Mutating a Minibinder Against Signal Peptidase I

The target is signal peptidase I from Hazenella coriacea, possibly a single domain of it: MSPNLDDGEIVVMKKAQGVERGEIIFFRSENYNYIKRVIGLPGDRLDLKGGRVYLNGSLLEERYLGQLDQIEIESIHVPKDHLFVLGDDRLNSIDSRHFGFIPIKNVEGIILQ

The starting design is a 91-residue minibinder: DLNKDKIIRMKIAKPPPDDPDFKGGVVIVIELPPYKGVKDPEKLALELAKDLKKVVDKYKNKPDFPEQIKKFVETIEPYTTLFNIVFSIEN

Predicted structure:
Amino acid sequence: MSPNLDDGEIVVMKKAQGVERGEIIFFRSENYNYIKRVIGLPGDRLDLKGGRVYLNGSLLEERYLGQLDQIEIESIHVPKDHLFVLGDDRLNSIDSRHFGFIPIKNVEGIILQ
Amino acid sequence: DLNKDKIIRMKIAKPPPDDPDFKGGVVIVIELPPYKGVKDPEKLALELAKDLKKVVDKYKNKPDFPEQIKKFVETIEPYTTLFNIVFSIEN
Repeated sequence: MSPNLDDGEIVVMKKAQGVERGEIIFFRSENYNYIKRVIGLPGDRLDLKGGRVYLNGSLLEERYLGQLDQIEIESIHVPKDHLFVLGDDRLNSIDSRHFGFIPIKNVEGIILQ
Repeated sequence: DLNKDKIIRMKIAKPPPDDPDFKGGVVIVIELPPYKGVKDPEKLALELAKDLKKVVDKYKNKPDFPEQIKKFVETIEPYTTLFNIVFSIEN
């Protein structure tokens, strides 16, 4: 069976030794593959207020955003060996606000832009 | 599979049904580890992705789409031999 390319995206992924904040990653969670942006690294404290992210008390610069949701979550502490990820479409994305932290071991690669 | 240390792989990802950040049912991901004989493998992979996108966009609703994909794969065959690139489908 040939893959159905009519409706899909074509992205380039590279394998990486580590993950940096702000990178877009490809990972597996349960039965799905996801593409999300890394917002929190192990040890980070995050607060989601007014649709914006505060990293360790300071507003995170996020130039890629459009329309925001208004979900507020305080005192997010990213555990060891895990990441907190968000989609850039904050209103509609299914991400760490819904499924929590992801293990770094589940990261398959970094998406090249 | 005889060529497991390929530089570029194409695989199909299974995105969640309602996720706007990753739309569409099928995604081809080109994986590119470093290769000492290639000066800029990331640039090569991005160019191949652009070329594949052009083929998909031009033929995606045409009856010869399967043939055009096959021709694209054959066109990159010299690169697949030189850089251990393989086209595969992940289950």

The site includes target strand residues E9 to K14, F26, Y32 to K36 and E108, together with the loop segments P3 to G8 and N92 to I94. All structures and outcomes here come from computation, not measurement. Each step mutates the current lead, beginning with the starting design, which has no reliably modelled binding position.

Step 1. The mutations are D to Q at position 21 and A to R at position 49. The result is this: the variant is predicted to bind better. Binder loop residue Q21 pairs its backbone with target L5 and N92 and hydrogen-bonds to K36 and the I35 backbone. Binder R49, in helix 2, lies against target I10 and V12. Either mutation could be responsible, and both are kept.

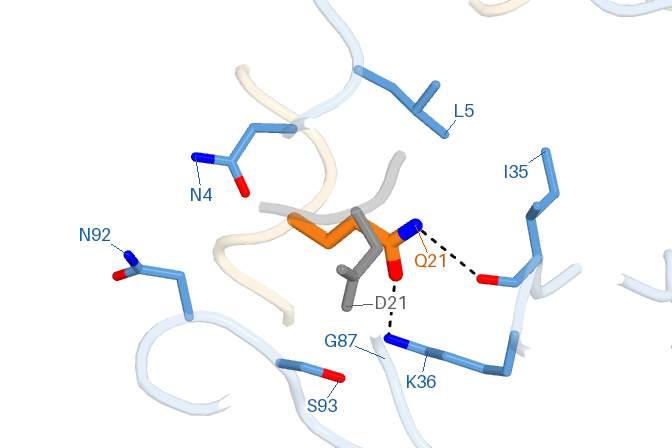
D to Q at position 21, with the old side chain gray, the new one orange, and target residues including L5, I35, K36 and N92 blue. Each close-up shows one of several predicted models, with close polar atoms joined by dashes; some don't hold up in repeat predictions, and the text doesn't count them.

Step 2. With V to T at position 26 and L to A at position 52, the variant is expected to bind better. Binder T26, in strand 2, retains its backbone hydrogen bonds to target D7 and G8, while A52, in helix 2, only grazes target I10. Less bulk may let the binder settle differently, since its Q21 now also bonds to the target P3 backbone. Both are carried forward.

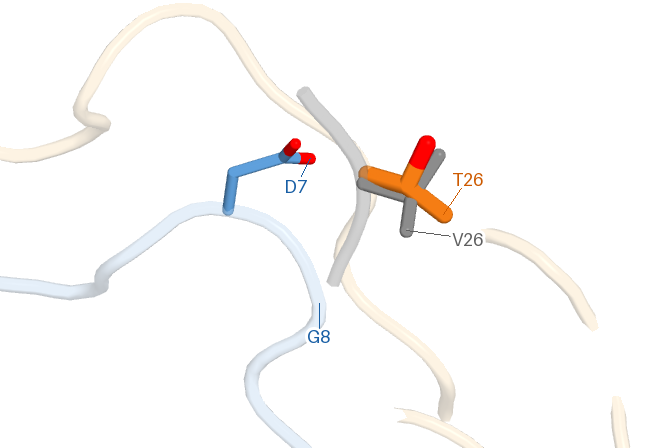
V to T at position 26, beside target D7 and G8.

Step 3. The predicted outcome of M to F at position 10 and D to N at position 18 is a gain in binding. Binder position 10, in strand 1, makes no lasting target contact, and loop position 18 still only brushes target I94. Binder K60 regains a hydrogen bond to the target D7 backbone, lost in step 2, but the mutated residues offer no direct explanation. This becomes the current lead.

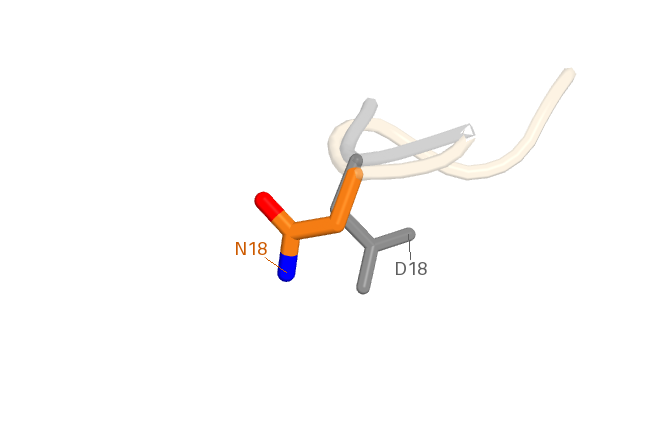
D to N at position 18, with no target residue close enough to draw.

Step 4. For Q to D at position 21 and N to D at position 61, the prediction is weaker binding. Binder D21 forms a salt bridge with target K36 but loses the bonds to I35 and N92, and loop position 61 gives up a faint contact with target D7. A charge pair apparently cannot replace glutamine's network, though either mutation may contribute. The current lead stands.

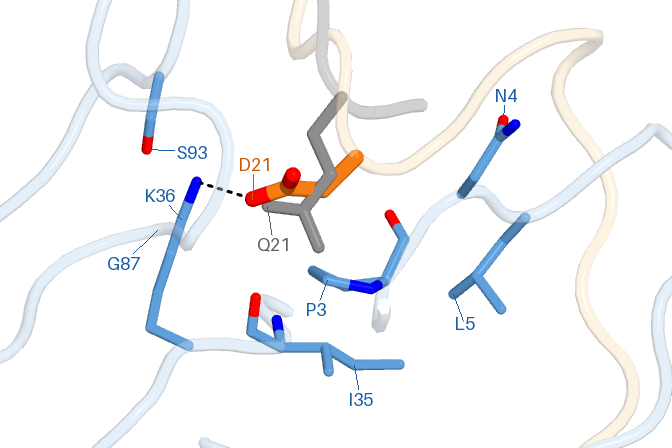
Q to D at position 21, near target L5, I35 and K36.

Step 5. The variant with V to T at position 29 and Y to K at position 35 is expected to bind far worse. It has no dependable bound arrangement. In the current lead, binder V29 in strand 2 rests on target V11, M13 and F26, and loop residue Y35 on target K14. A hydroxyl in a nonpolar patch and a lysine facing a lysine are both plausible causes. Both are discarded.

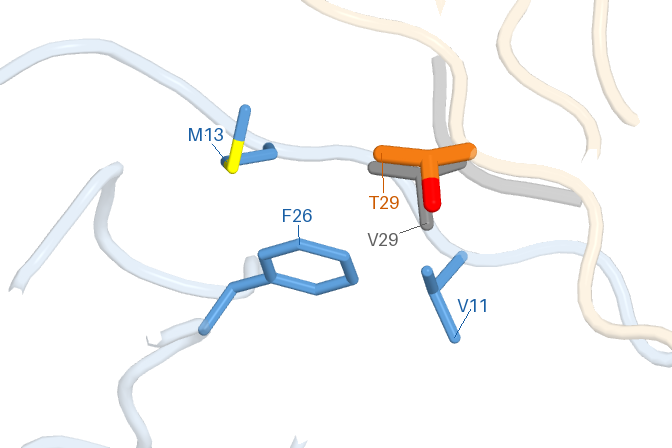
V to T at position 29, facing target V11, M13 and F26.

Step 6. The computed outcome of Q to H at position 21 and N to T at position 91 is a large loss of binding. Binder H21 lies against target M1 and N4 without any of glutamine's hydrogen bonds, perhaps because the ring fits poorly. The binder's last residue also loses a backbone bond to target R28, so the cause may be shared. Neither is kept.

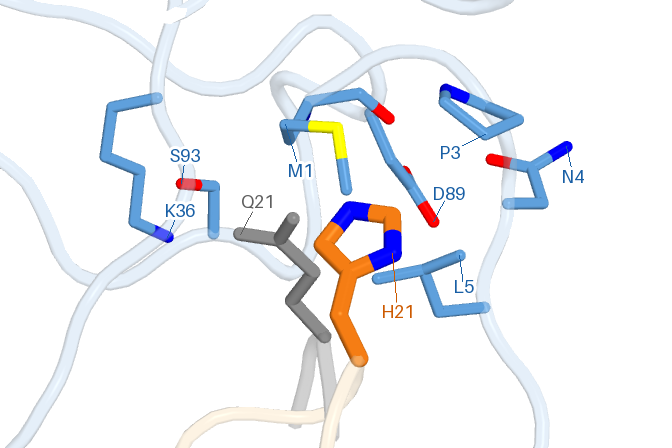
Q to H at position 21, near target M1, N4 and K36.

Step 7. F to D at position 22 gives this result: predicted binding is far worse. Binder loop residue F22 covers target L5 and Y34, whereas aspartate hardly reaches L5. The bonds from binder K14 to target N33 and binder Q21 to target I35 also disappear, suggesting that the ring holds the surrounding loop in place. F22 stays.

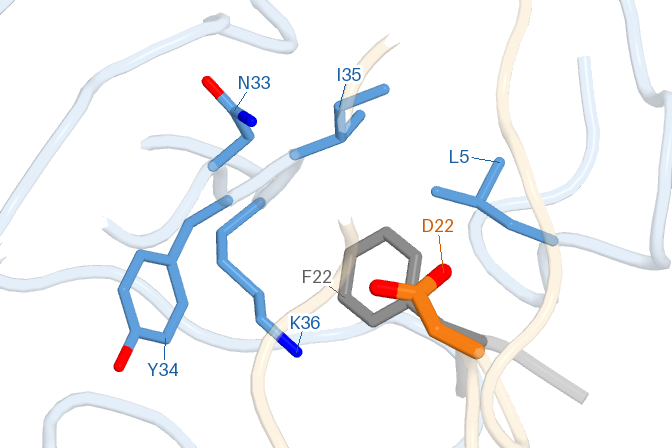
F to D at position 22, near target L5 and Y34.

Step 8. With V to I at position 27, the variant is modelled to bind about equally well. Both side chains, in binder strand 2, touch target L5, so the extra carbon seems to add little. The current lead keeps valine.

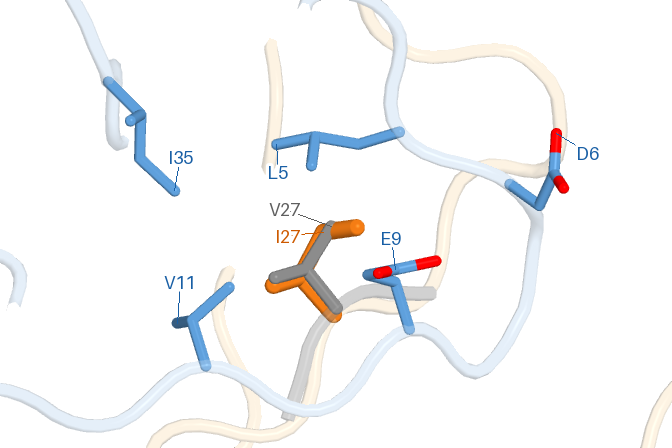
V to I at position 27, near target L5, E9 and V11.

Step 9. The predicted outcome of E to S at position 77 is stronger binding. Neither residue, in binder helix 3, holds a contact with the target. Elsewhere, binder T26 gains packing on target G8 and binder K53 on target I10, so the effect is presumably indirect. The variant becomes the current lead.

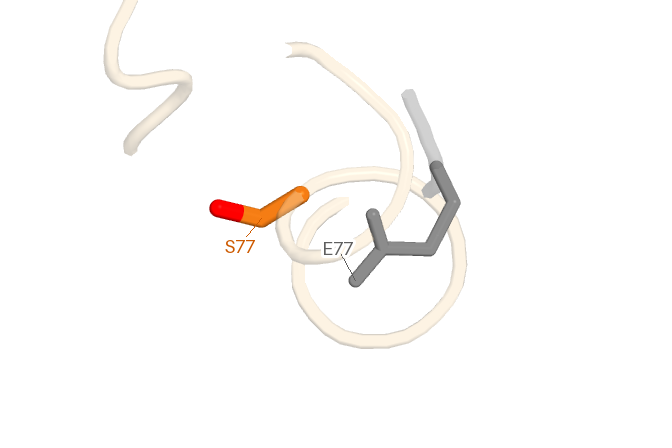
E to S at position 77, with the old binder laid onto the new pose and no target residue close enough to draw.

Step 10. For V to I at position 27 and A to L at position 52, the prediction is much weaker binding. Binder I27 reaches target L5 and binder L52 presses on target I10, but binder T26 loses its backbone pairing with target E9, and binder L32 its packing on target M13. The added bulk may displace strand 2. Both are dropped.

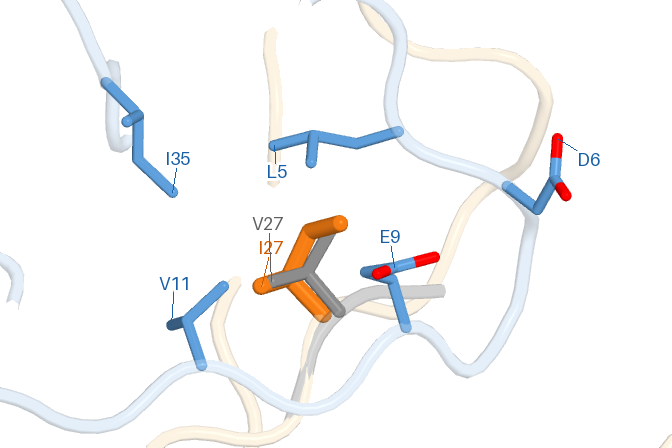
V to I at position 27, beside target L5, E9 and V11.

Step 11. The variant with Q to V at position 21 and K to L at position 53 is expected to bind worse. Binder V21 merely skims the target, with none of glutamine's bonds. Binder L53, in helix 2, still touches target I10 but loses lysine's hydrogen bond to the G8 backbone. Both remove polar groups, which plausibly explains the decline, and neither is kept.

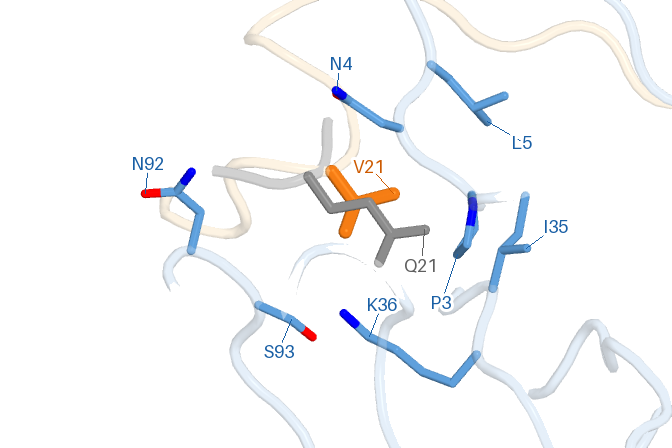
Q to V at position 21, among target P3, L5, I35 and N92.

Step 12. The computed outcome of D to V at position 19 and E to Q at position 31 is a steep loss of binding. No reliable complex emerges. In the current lead, binder loop residue D19 forms a salt bridge with target K36 and bonds to the I94 backbone, while E31, in strand 2, lies against target M13 and K15. Each mutation removes a negative charge near a lysine, so either could matter. The current lead is unchanged.

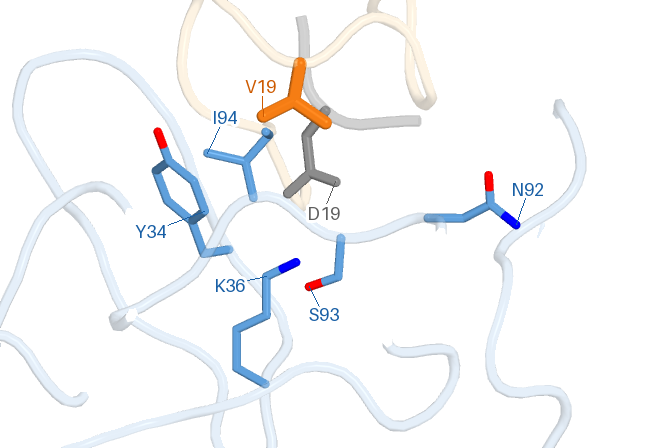
D to V at position 19, with the variant laid onto the earlier design's pose near target K36 and I94.

Step 13. For A to L at position 52 alone, the result is this: predicted binding falls. Leucine gains contact with target I10, but binder T26 loses a hydrogen bond to target D7 and packing on G8, and binder L32 again leaves target M13. This supports the inference from steps 2 and 10 that bulk here disturbs strand 2. Alanine stays.

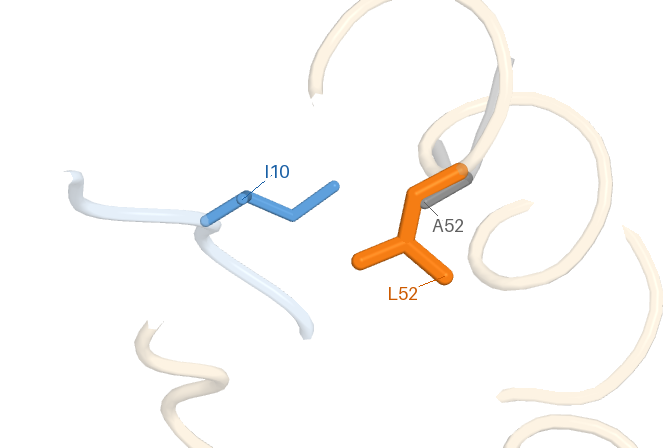
A to L at position 52, beside target I10.

Step 14. With I to F at position 28 and V to I at position 29, the variant is expected to bind worse. Both binder strand residues keep their contacts, and F28 adds target G8. However, binder T26 loses its packing on G8 and a bond to target D7, possibly through crowding. Both mutations are rejected.

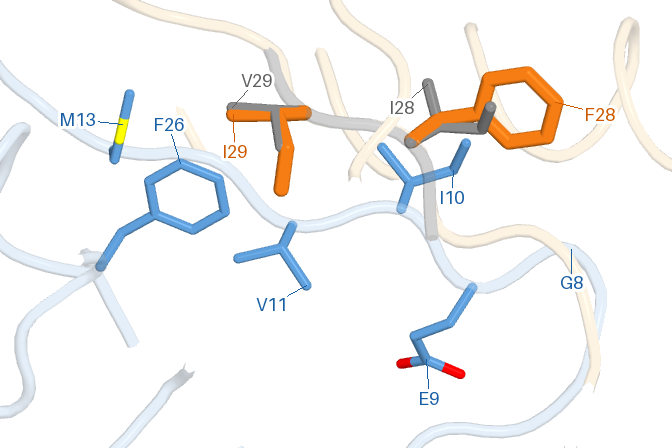
I to F at position 28 and V to I at position 29, facing target G8, I10, V11, M13 and F26.

Step 15. The predicted outcome of F to L at position 22 and E to I at position 31 is a large loss of binding. The binder no longer has a credible placement. Leucine may not cover target L5, Y34 and I35 as the ring does, and isoleucine removes the charge near target K15. The effects cannot be separated, and neither mutation is kept.

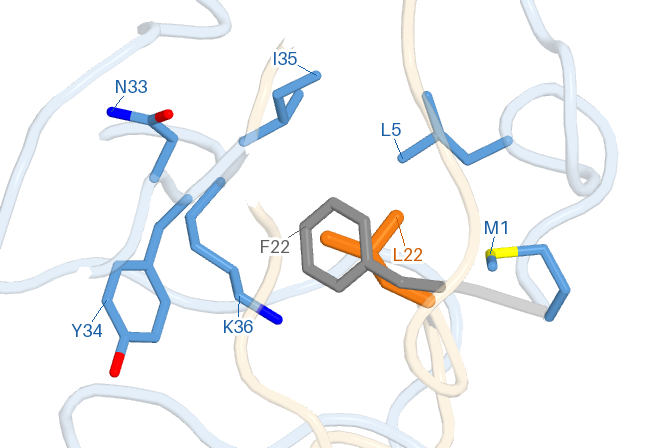
F to L at position 22, near target L5, Y34 and I35.

Step 16. For P to Y at position 20 and G to Y at position 25, the prediction is far weaker binding. The bound arrangement is again uncertain. Binder P20 had rested on target N92, and binder G25 had grazed target D7. Proline and glycine often set a loop's shape, which two bulky rings may upset. The current lead stands.

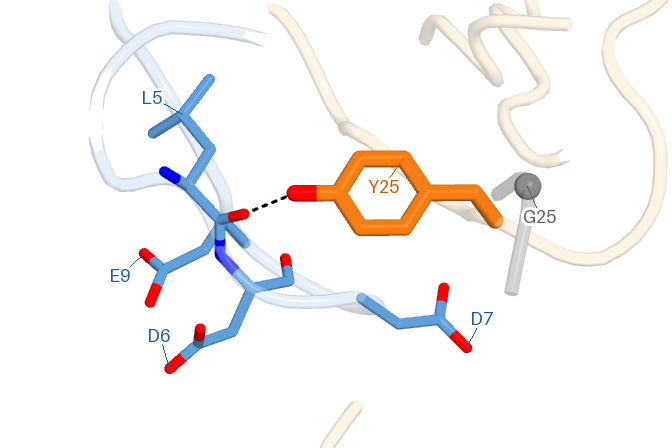
G to Y at position 25, near target L5, D6, D7 and E9.

Step 17. The variant with I to V at position 76 is modelled to bind worse. This helix 3 position has no stable target contact, yet binder K11 loses its salt bridge with target E108, and binder T26 loses contacts with target D7 and G8. Altered packing within the binder is a possible cause. Isoleucine stays.

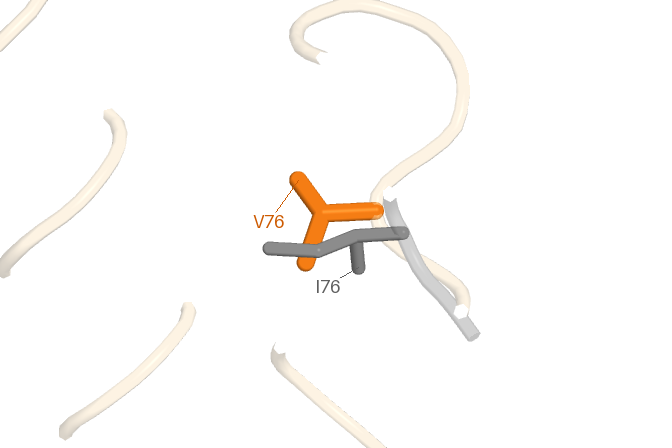
I to V at position 76, with no target residue close enough to draw.

Step 18. The computed outcome of Q to E at position 21 and L to M at position 32 is a loss of binding. Binder E21 forms a salt bridge with target K36, but trades its bonds to P3, L5 and I35 for the D88 and D89 backbone. Binder M32, in strand 2, keeps its backbone pairing but loses packing on target V12, M13 and K14. Either could account for the loss, and both are dropped.

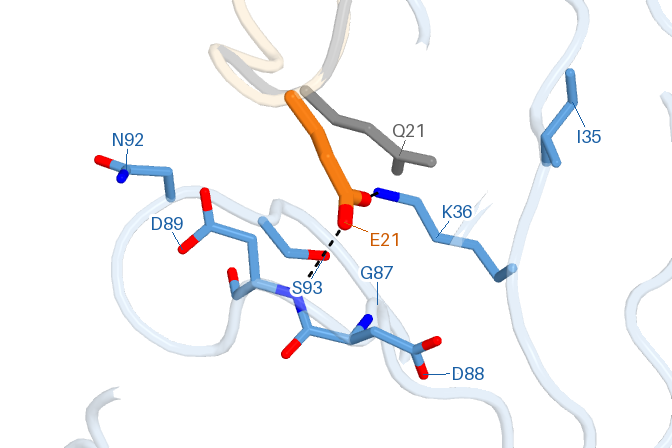
Q to E at position 21, near target K36, D88, D89 and N92.

The best design comes from step 9 and is predicted to bind far better than the start, with a confidently modelled interface. It carries F10, N18, Q21, T26, R49, A52 and S77: DLNKDKIIRFKIAKPPPNDPQFKGGTVIVIELPPYKGVKDPEKLALELRKDAKKVVDKYKNKPDFPEQIKKFVETISPYTTLFNIVFSIEN

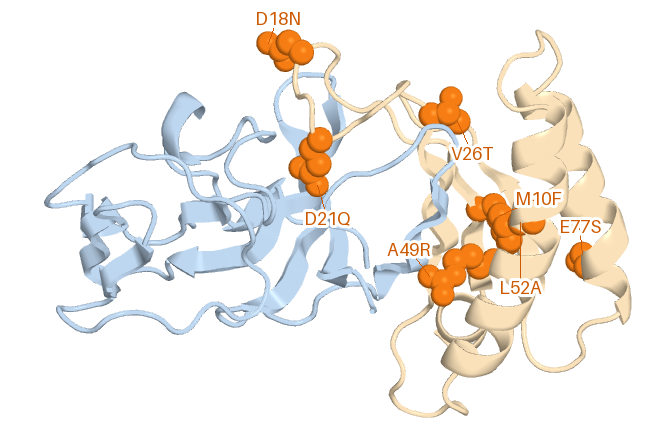
The final complex, with the target pale blue, the binder pale orange and side chains that differ from the start as orange spheres.

The predictions favor a binder that pairs strand 2, from T26 to L32, with target G8 to M13, and covers the nonpolar surface with V29, I28, I30 and L32. In the preceding binder loop, they favor an acid at 19 for target K36, a neutral amide at 21 for the surrounding backbone, and an aromatic ring at 22 for target L5, Y34 and I35. Of these positions, only 22 is tested alone, although every variant replacing Q21 or E31 fares worse. In binder helix 2, they favor the long side chains of R49 and K53 against target I10, with a small residue at 52.

The predictions argue against a charge at binder position 22, leucine at 52 and, less certainly, polarity at 29 or added bulk at 20, 25 and 28. A new local contact can cost others elsewhere, and even binder positions 76 and 77, which have no steady target contact, shift predicted binding.